How does a small protein hold on to a surface where greasy side chains sit right beside charged ones? That is the problem posed by our target, a bacterial plasmid maintenance system killer protein. Its largely helical site mixes valines and alanines with arginines, lysines and an aspartate, and any partner must make up for the water it displaces from them.

The target sequence is: MIRSFLDKDTEAVWERKFVKKFGPDLSKTAYRKLVVLNAATTLNDLRVPPGNRLEKLVGDRAGQHSIRINDQWRICFTWDATNADDVEIADYH

We start from this 63-residue minibinder: MSARERRREKAERRLERELEEEGESPAHARQMAAQVLRHGEADAETEEELGEFVREFVRDLRQ

Predicted starting complex, target first:
Amino acid sequence: MIRSFLDKDTEAVWERKFVKKFGPDLSKTAYRKLVVLNAATTLNDLRVPPGNRLEKLVGDRAGQHSIRINDQWRICFTWDATNADDVEIADYH
Amino acid sequence: MSARERRREKAERRLERELEEEGESPAHARQMAAQVLRHGEADAETEEELGEFVREFVRDLRQ
């Protein structure tokens, strides 16, 4: 389950509020991915479907994971037991 | 059982089936379908809106 968000914009998307920097289409797709993240009970649950492209991050984001929203955007998070923390919609060019 | 409950159950079973086809275990598919519908019902005010939410969810899964 999602326990925390890294920023207010990501939290606003989860609350189904409009976020200008994302716009309506990205917000809707991100929301549906957040529902998947919230439903997961293990990190491995997120490897399916493979389009999530679950990735363990390195470098400055070491200790985080991500799942894909589209070619430009990902959801980044930390994982603790059955929960996701510091959830963030991130620009991934 | 009410018409609303019947529609919810039908949508949930459809979504569960779609998740299994994408490779989810039966138990996880059931859990995910229940959570997706709970969020979809909170967001949708009509049967049409709920149906659209489910269809778009399935489309996103298959990308």

Every structure and effect here is a model's prediction, untested by experiment. At each step we compare a variant with the incumbent, the best design so far, and carry its swaps forward only if it ranks higher.

## Step 1: Position 39

We begin with H to M at position 39, which is predicted to impair binding. The histidine, on the binder's second helix, rests against target W14 and V35 and hydrogen bonds to target Y31. Methionine cannot replace that bond well, which may matter, but the variant cannot be placed reliably on the target. We keep the starting design.

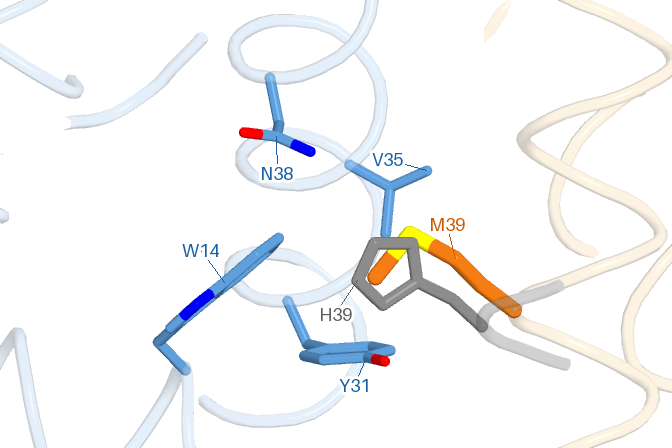
H to M at position 39, with the old side chain in gray, the new one in orange, and target W14, Y31, V35 and N38 in blue. Only one of the repeated predictions is pictured each time, with dashes for its possible hydrogen bonds; some don't hold up in repeat predictions, and the text doesn't count them.

## Step 2: Position 57

F to G at position 57 is expected to reduce affinity. From the third helix, the phenylalanine lies against target R32 and V36. Glycine removes that surface and tends to loosen helices; either could be responsible, as the new binding arrangement is uncertain. Phenylalanine stays.

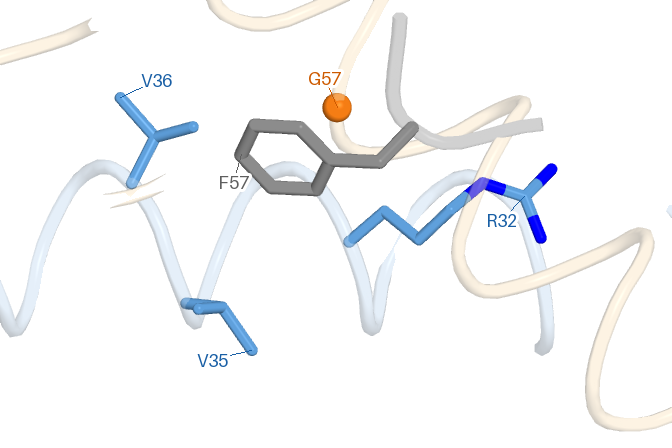
F to G at position 57, overlaid on the earlier pose, with target R32, V35 and V36.

## Step 3: Positions 28 and 60

Together, H to W at position 28 and D to N at position 60 are predicted to be damaging. Binder H28 touches and hydrogen bonds to target D45, while binder D60 forms a salt bridge with target R32. One swap adds bulk and the other removes a charge. No dependable complex emerges, and we drop the pair without knowing which is to blame.

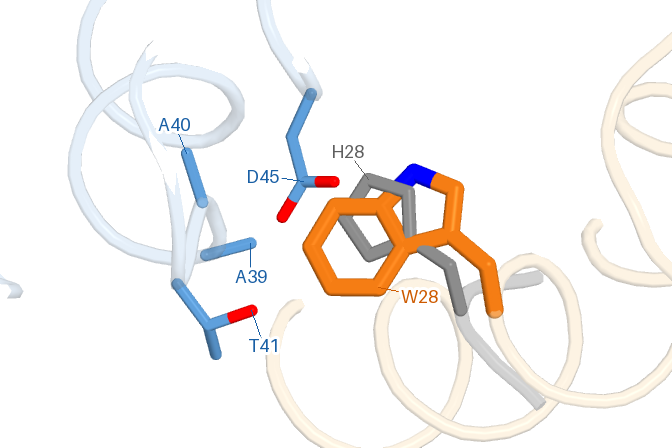
H to W at position 28, overlaid on the earlier pose, with target A39, A40, T41 and D45.

## Step 4: Positions 57 and 60

Next come F to Y at position 57 and D to Q at position 60, a pair expected to reduce affinity. Both original residues meet target R32. Adding a hydroxyl and removing a charge may upset that meeting, though the variant's placement is too doubtful to say. Neither swap is kept.

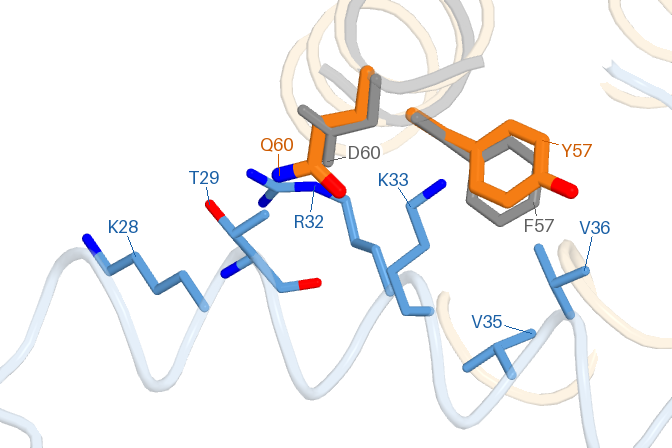
F to Y at position 57 and D to Q at position 60, overlaid on the earlier pose, with target residues including R32, V35 and V36.

## Step 5: Position 43

D to Q at position 43 is predicted to be tolerated, with no gain. This loop residue touches target R16 in both forms. Glutamine also reaches target Y31, while binder V36 loses contact with target V35. The changes may offset each other, and the incumbent stands.

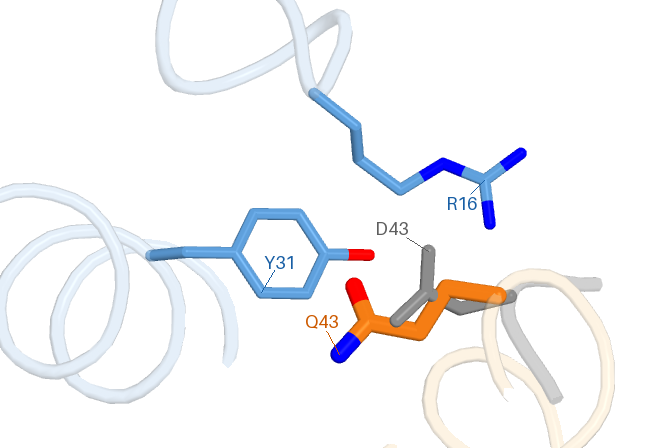
D to Q at position 43, with target R16 and Y31.

## Step 6: Positions 31 and 53

Combining Q to R at position 31 with F to E at position 53 is expected to enhance affinity greatly. Arginine keeps the glutamine's hydrogen bond to the backbone of target A39, packs against that residue and adds a salt bridge to target D45. At position 53, a ring lying against target Y31 and R32 gives way to a salt bridge with R32. Binder H28 also gains hydrogen bonds to the target backbone.

Each swap supplies an opposite charge for a target residue, a plausible source of the gain, but we cannot divide the credit. Both enter the new incumbent.

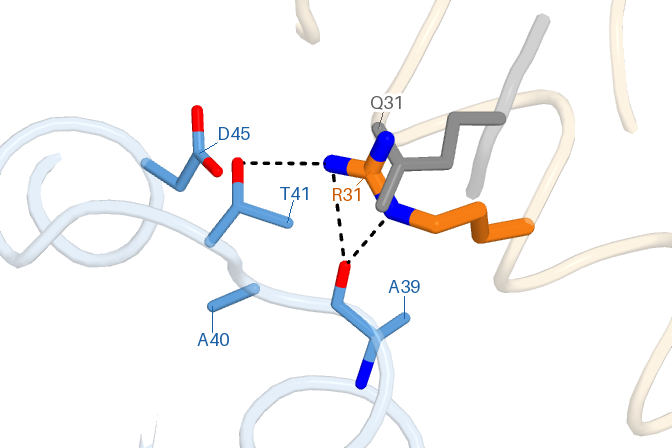
Q to R at position 31, with target A39, A40, T41 and D45.

## Step 7: Position 24

E to F at position 24 is predicted to improve binding. The glutamate, in a binder loop, touches only target V48, whereas phenylalanine spreads across target V36, V48 and P49. This nonpolar patch offers a carboxylate no partner, so a ring probably suits it better. We carry the swap forward.

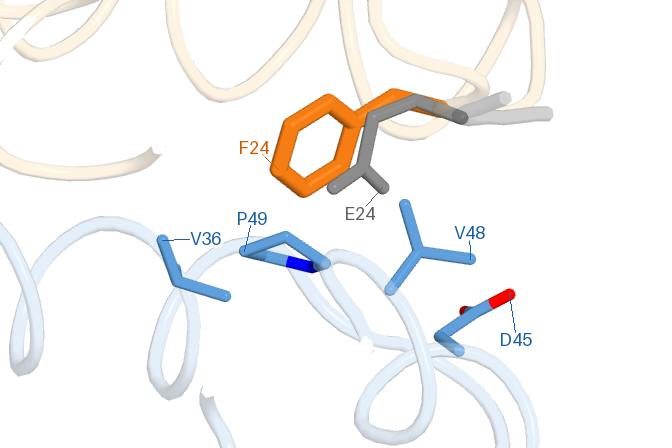
E to F at position 24, with target V36, D45, V48 and P49.

## Step 8: Positions 56 and 61

With E to S at position 56 and L to K at position 61, we expect reduced affinity. Position 56 trades a salt bridge with target R32 for a hydrogen bond to target K28. Where leucine sits against target R32, K33 and V36, lysine only grazes R32, and binder D60 loses its salt bridge too. Poorer packing and poorer charge pairing could both contribute. The incumbent holds.

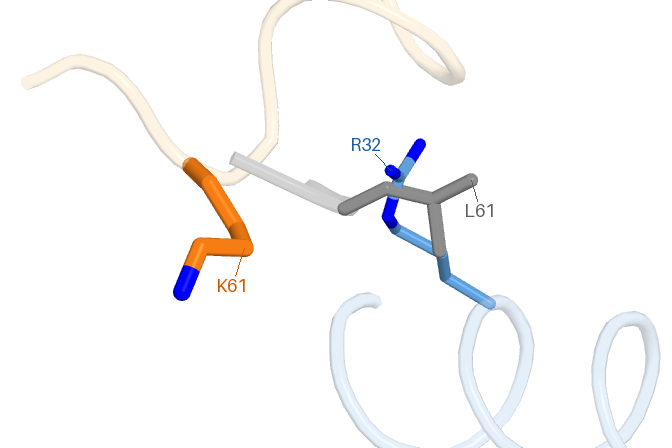
L to K at position 61, with the old binder overlaid on the new pose beside target R32.

## Step 9: Position 28

H to Y at position 28 is predicted to be neutral. Like histidine, tyrosine hydrogen bonds to the backbone of target V36 and lies against target A39, A40 and D45. Some packing shifts elsewhere, but the rings appear to do the same job, and histidine stays.

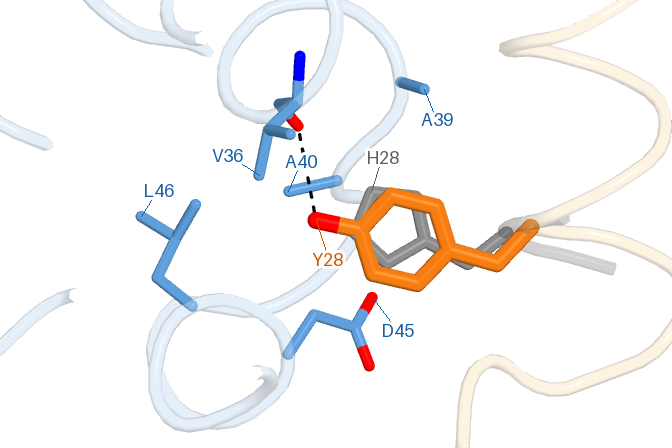
H to Y at position 28, with target V36, A39, A40, D45 and L46.

## Step 10: Position 60

On its own, D to Q at position 60 is predicted to impair binding. Glutamine preserves the hydrogen bond to target T29 and the packing against target R32, but the salt bridge to R32 disappears, as does the one from binder E56. Since the other contacts at position 60 survive, we can infer that the negative charge matters. We retain aspartate.

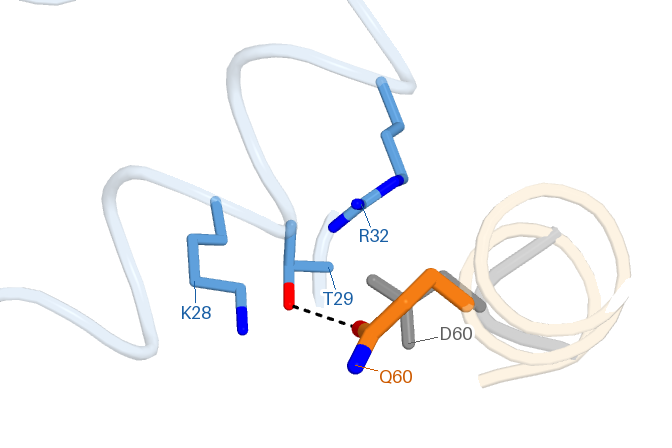
D to Q at position 60, with target K28, T29 and R32.

## Step 11: Positions 32 and 41

M to I at position 32, paired with E to D at position 41, is expected to leave affinity much the same. Methionine covers target V35, V36 and A39, and isoleucine only V36. The shorter acid at position 41 gives up a salt bridge with target R16 and merely brushes it. The contacts do not explain why these losses cost so little. Neither swap goes forward.

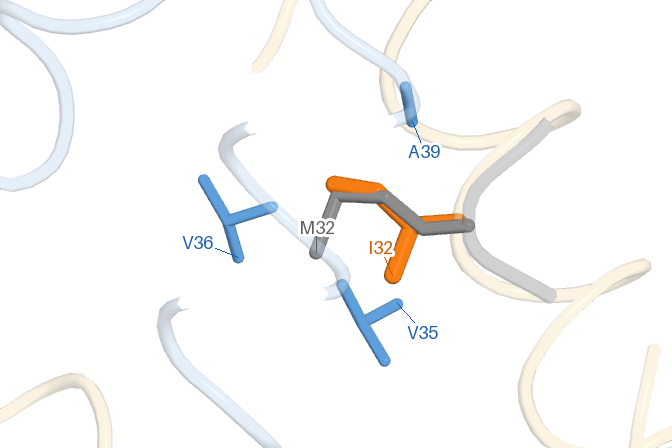
M to I at position 32, with target V35, V36 and A39.

## Step 12: Position 28 again

H to E at position 28 is predicted to be tolerated. The hydrogen bond to target V36 goes, along with packing against target A39 and A40, and the new acid sits against target D45, a like charge. That looks unfavorable, so the contacts leave the even result unexplained. The incumbent is unchanged.

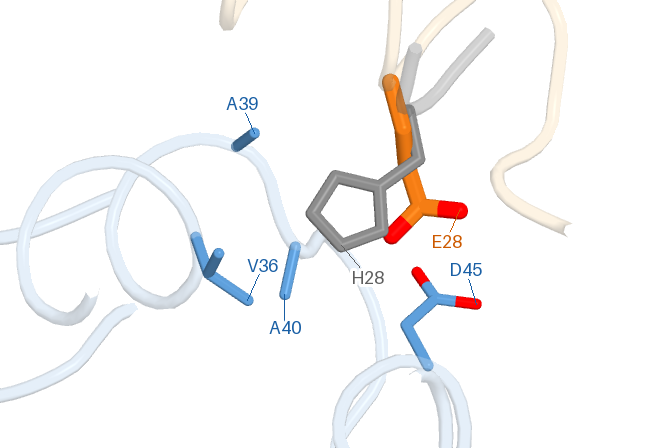
H to E at position 28, with target V36, A39, A40 and D45.

## Step 13: Position 22

On the first helix, E to R at position 22 is predicted to be damaging. Either side chain scarcely reaches target V48, although binder F24 slips off target V36 in the variant. The direct contacts offer no explanation, so the effect may be indirect. Glutamate remains.

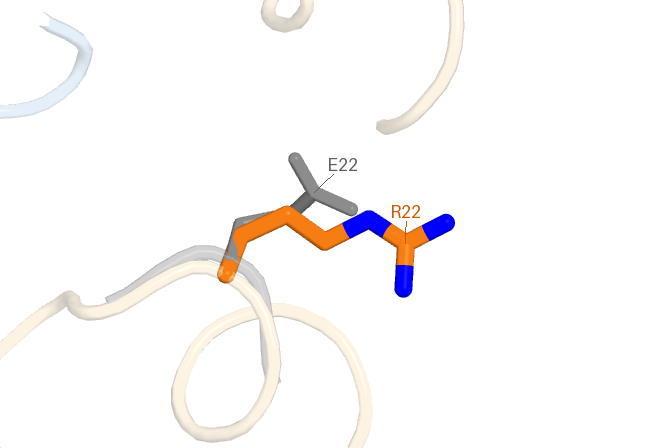
E to R at position 22, with no target residue near enough to draw.

## Step 14: Position 22 again

For E to D at position 22, the prediction is little change in binding. Aspartate makes the same glancing contact with target V48. Two acids faring alike while arginine does worse hints that charge matters more than length here. We stay with the incumbent.

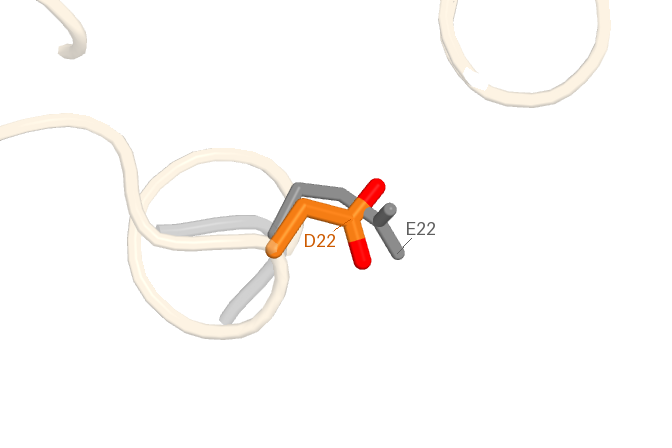
E to D at position 22, with no target residue close enough to show.

## Step 15: Position 61

L to V at position 61 is expected to enhance affinity. Leucine leans on target R32, K33 and V36. Valine still packs against R32 and V36, while K33 now takes backbone hydrogen bonds from binder V61 and Q63. Perhaps the smaller side chain lets the helix end settle closer, outweighing some packing lost elsewhere. This variant becomes the incumbent.

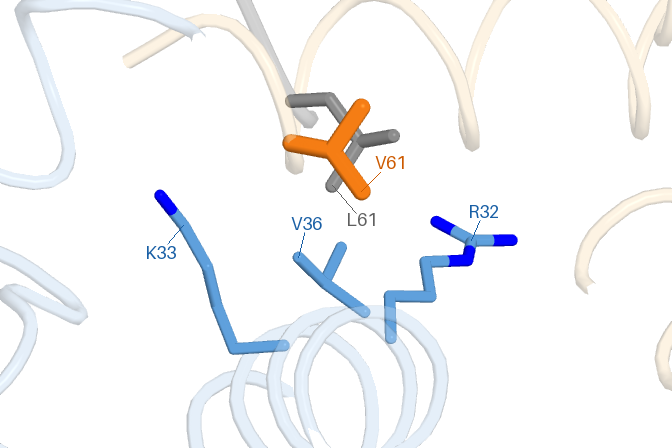
L to V at position 61, with target R32, K33 and V36.

## Step 16: Position 40

G to L at position 40 is predicted to make little difference. Glycine's backbone hydrogen bonds to target R16, whereas leucine finds no lasting contact. Binder Q35 picks up contacts with target W14 and N38, which may compensate. We keep glycine.

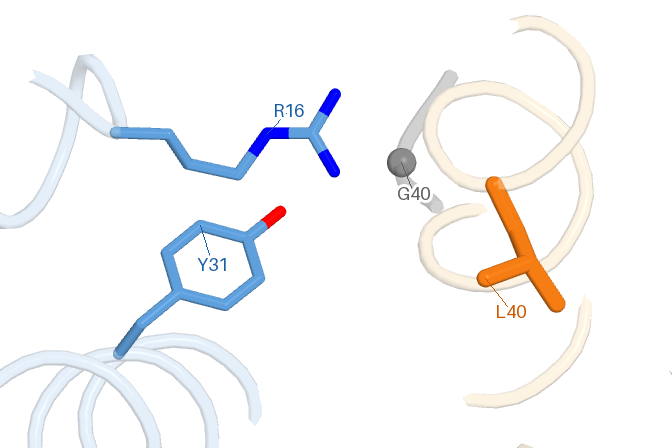
G to L at position 40, with target R16 and Y31.

## Step 17: Positions 57 and 60 again

F to D at position 57 with D to Y at position 60 is predicted to impair binding severely. Position 57 gains a salt bridge with target R32 but leaves target V35. Tyrosine at position 60 rests on target K28 and R32, without aspartate's salt bridge or its hydrogen bond to target T29. Binder V61 also loses its hold on target K33 and V36.

The pair still supplies a ring and an acid, which suggests that their placement matters. Both swaps are discarded.

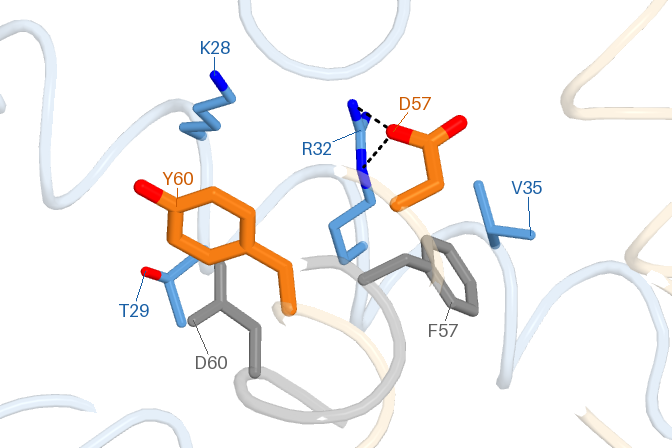
F to D at position 57 and D to Y at position 60, with target K28, T29, R32 and V35.

## Step 18: Position 59

R to Y at position 59 is expected to leave affinity about where it is. The arginine sits near the like charge of target R32, and tyrosine makes no consistent contact. Any repulsion relieved is presumably minor, and the swap is not adopted.

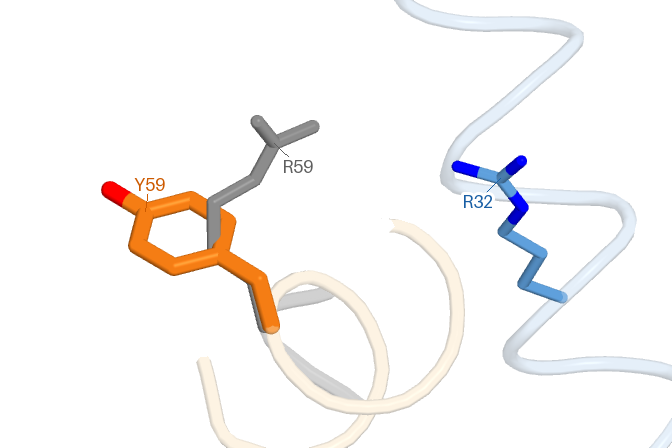
R to Y at position 59, with target R32.

## What this target wants

The best design is the incumbent from step 15, predicted to bind far better than the start. It carries E to F at position 24, Q to R at position 31, F to E at position 53 and L to V at position 61.

Its sequence is: MSARERRREKAERRLERELEEEGFSPAHARRMAAQVLRHGEADAETEEELGEEVREFVRDVRQ

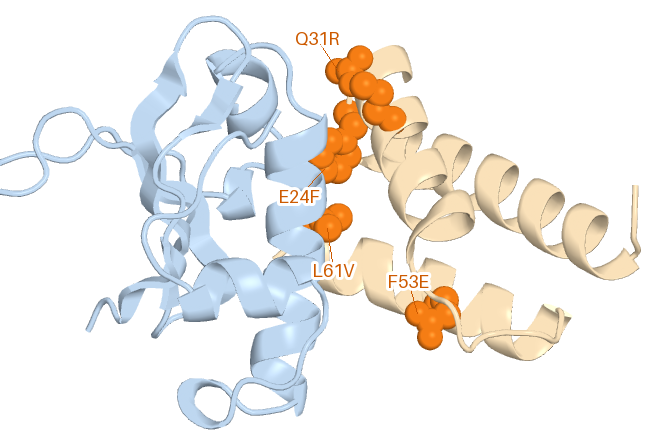
The final complex, with the target in pale blue, the binder in pale orange and side chains that differ from the start as orange spheres.

The predictions favor acids around target R32, supplied by binder E53, E56 and D60, with the cleanest evidence at position 60. They favor R31 and E53 as a pair, although in the final model binder R31 holds target A39 without the salt bridge to target D45. Beside these charges they favor nonpolar packing: binder F24 on target V48 and P49, binder F57 on target R32 and V35, and a compact valine at position 61 on target R32 and V36.

Binder position 28 touches the target yet accepts tyrosine or glutamate, and the swaps tried at 32, 40, 41, 43 and 59 change little. The predictions argue against neutralizing position 60, stripping the ring from 57, or exchanging the places of ring and acid. For less clear reasons, they also disfavor arginine at 22 and, in the starting design, methionine at 39. Above all, they favor a binder that meets target R32 with negative charge while covering the nonpolar surface beside it.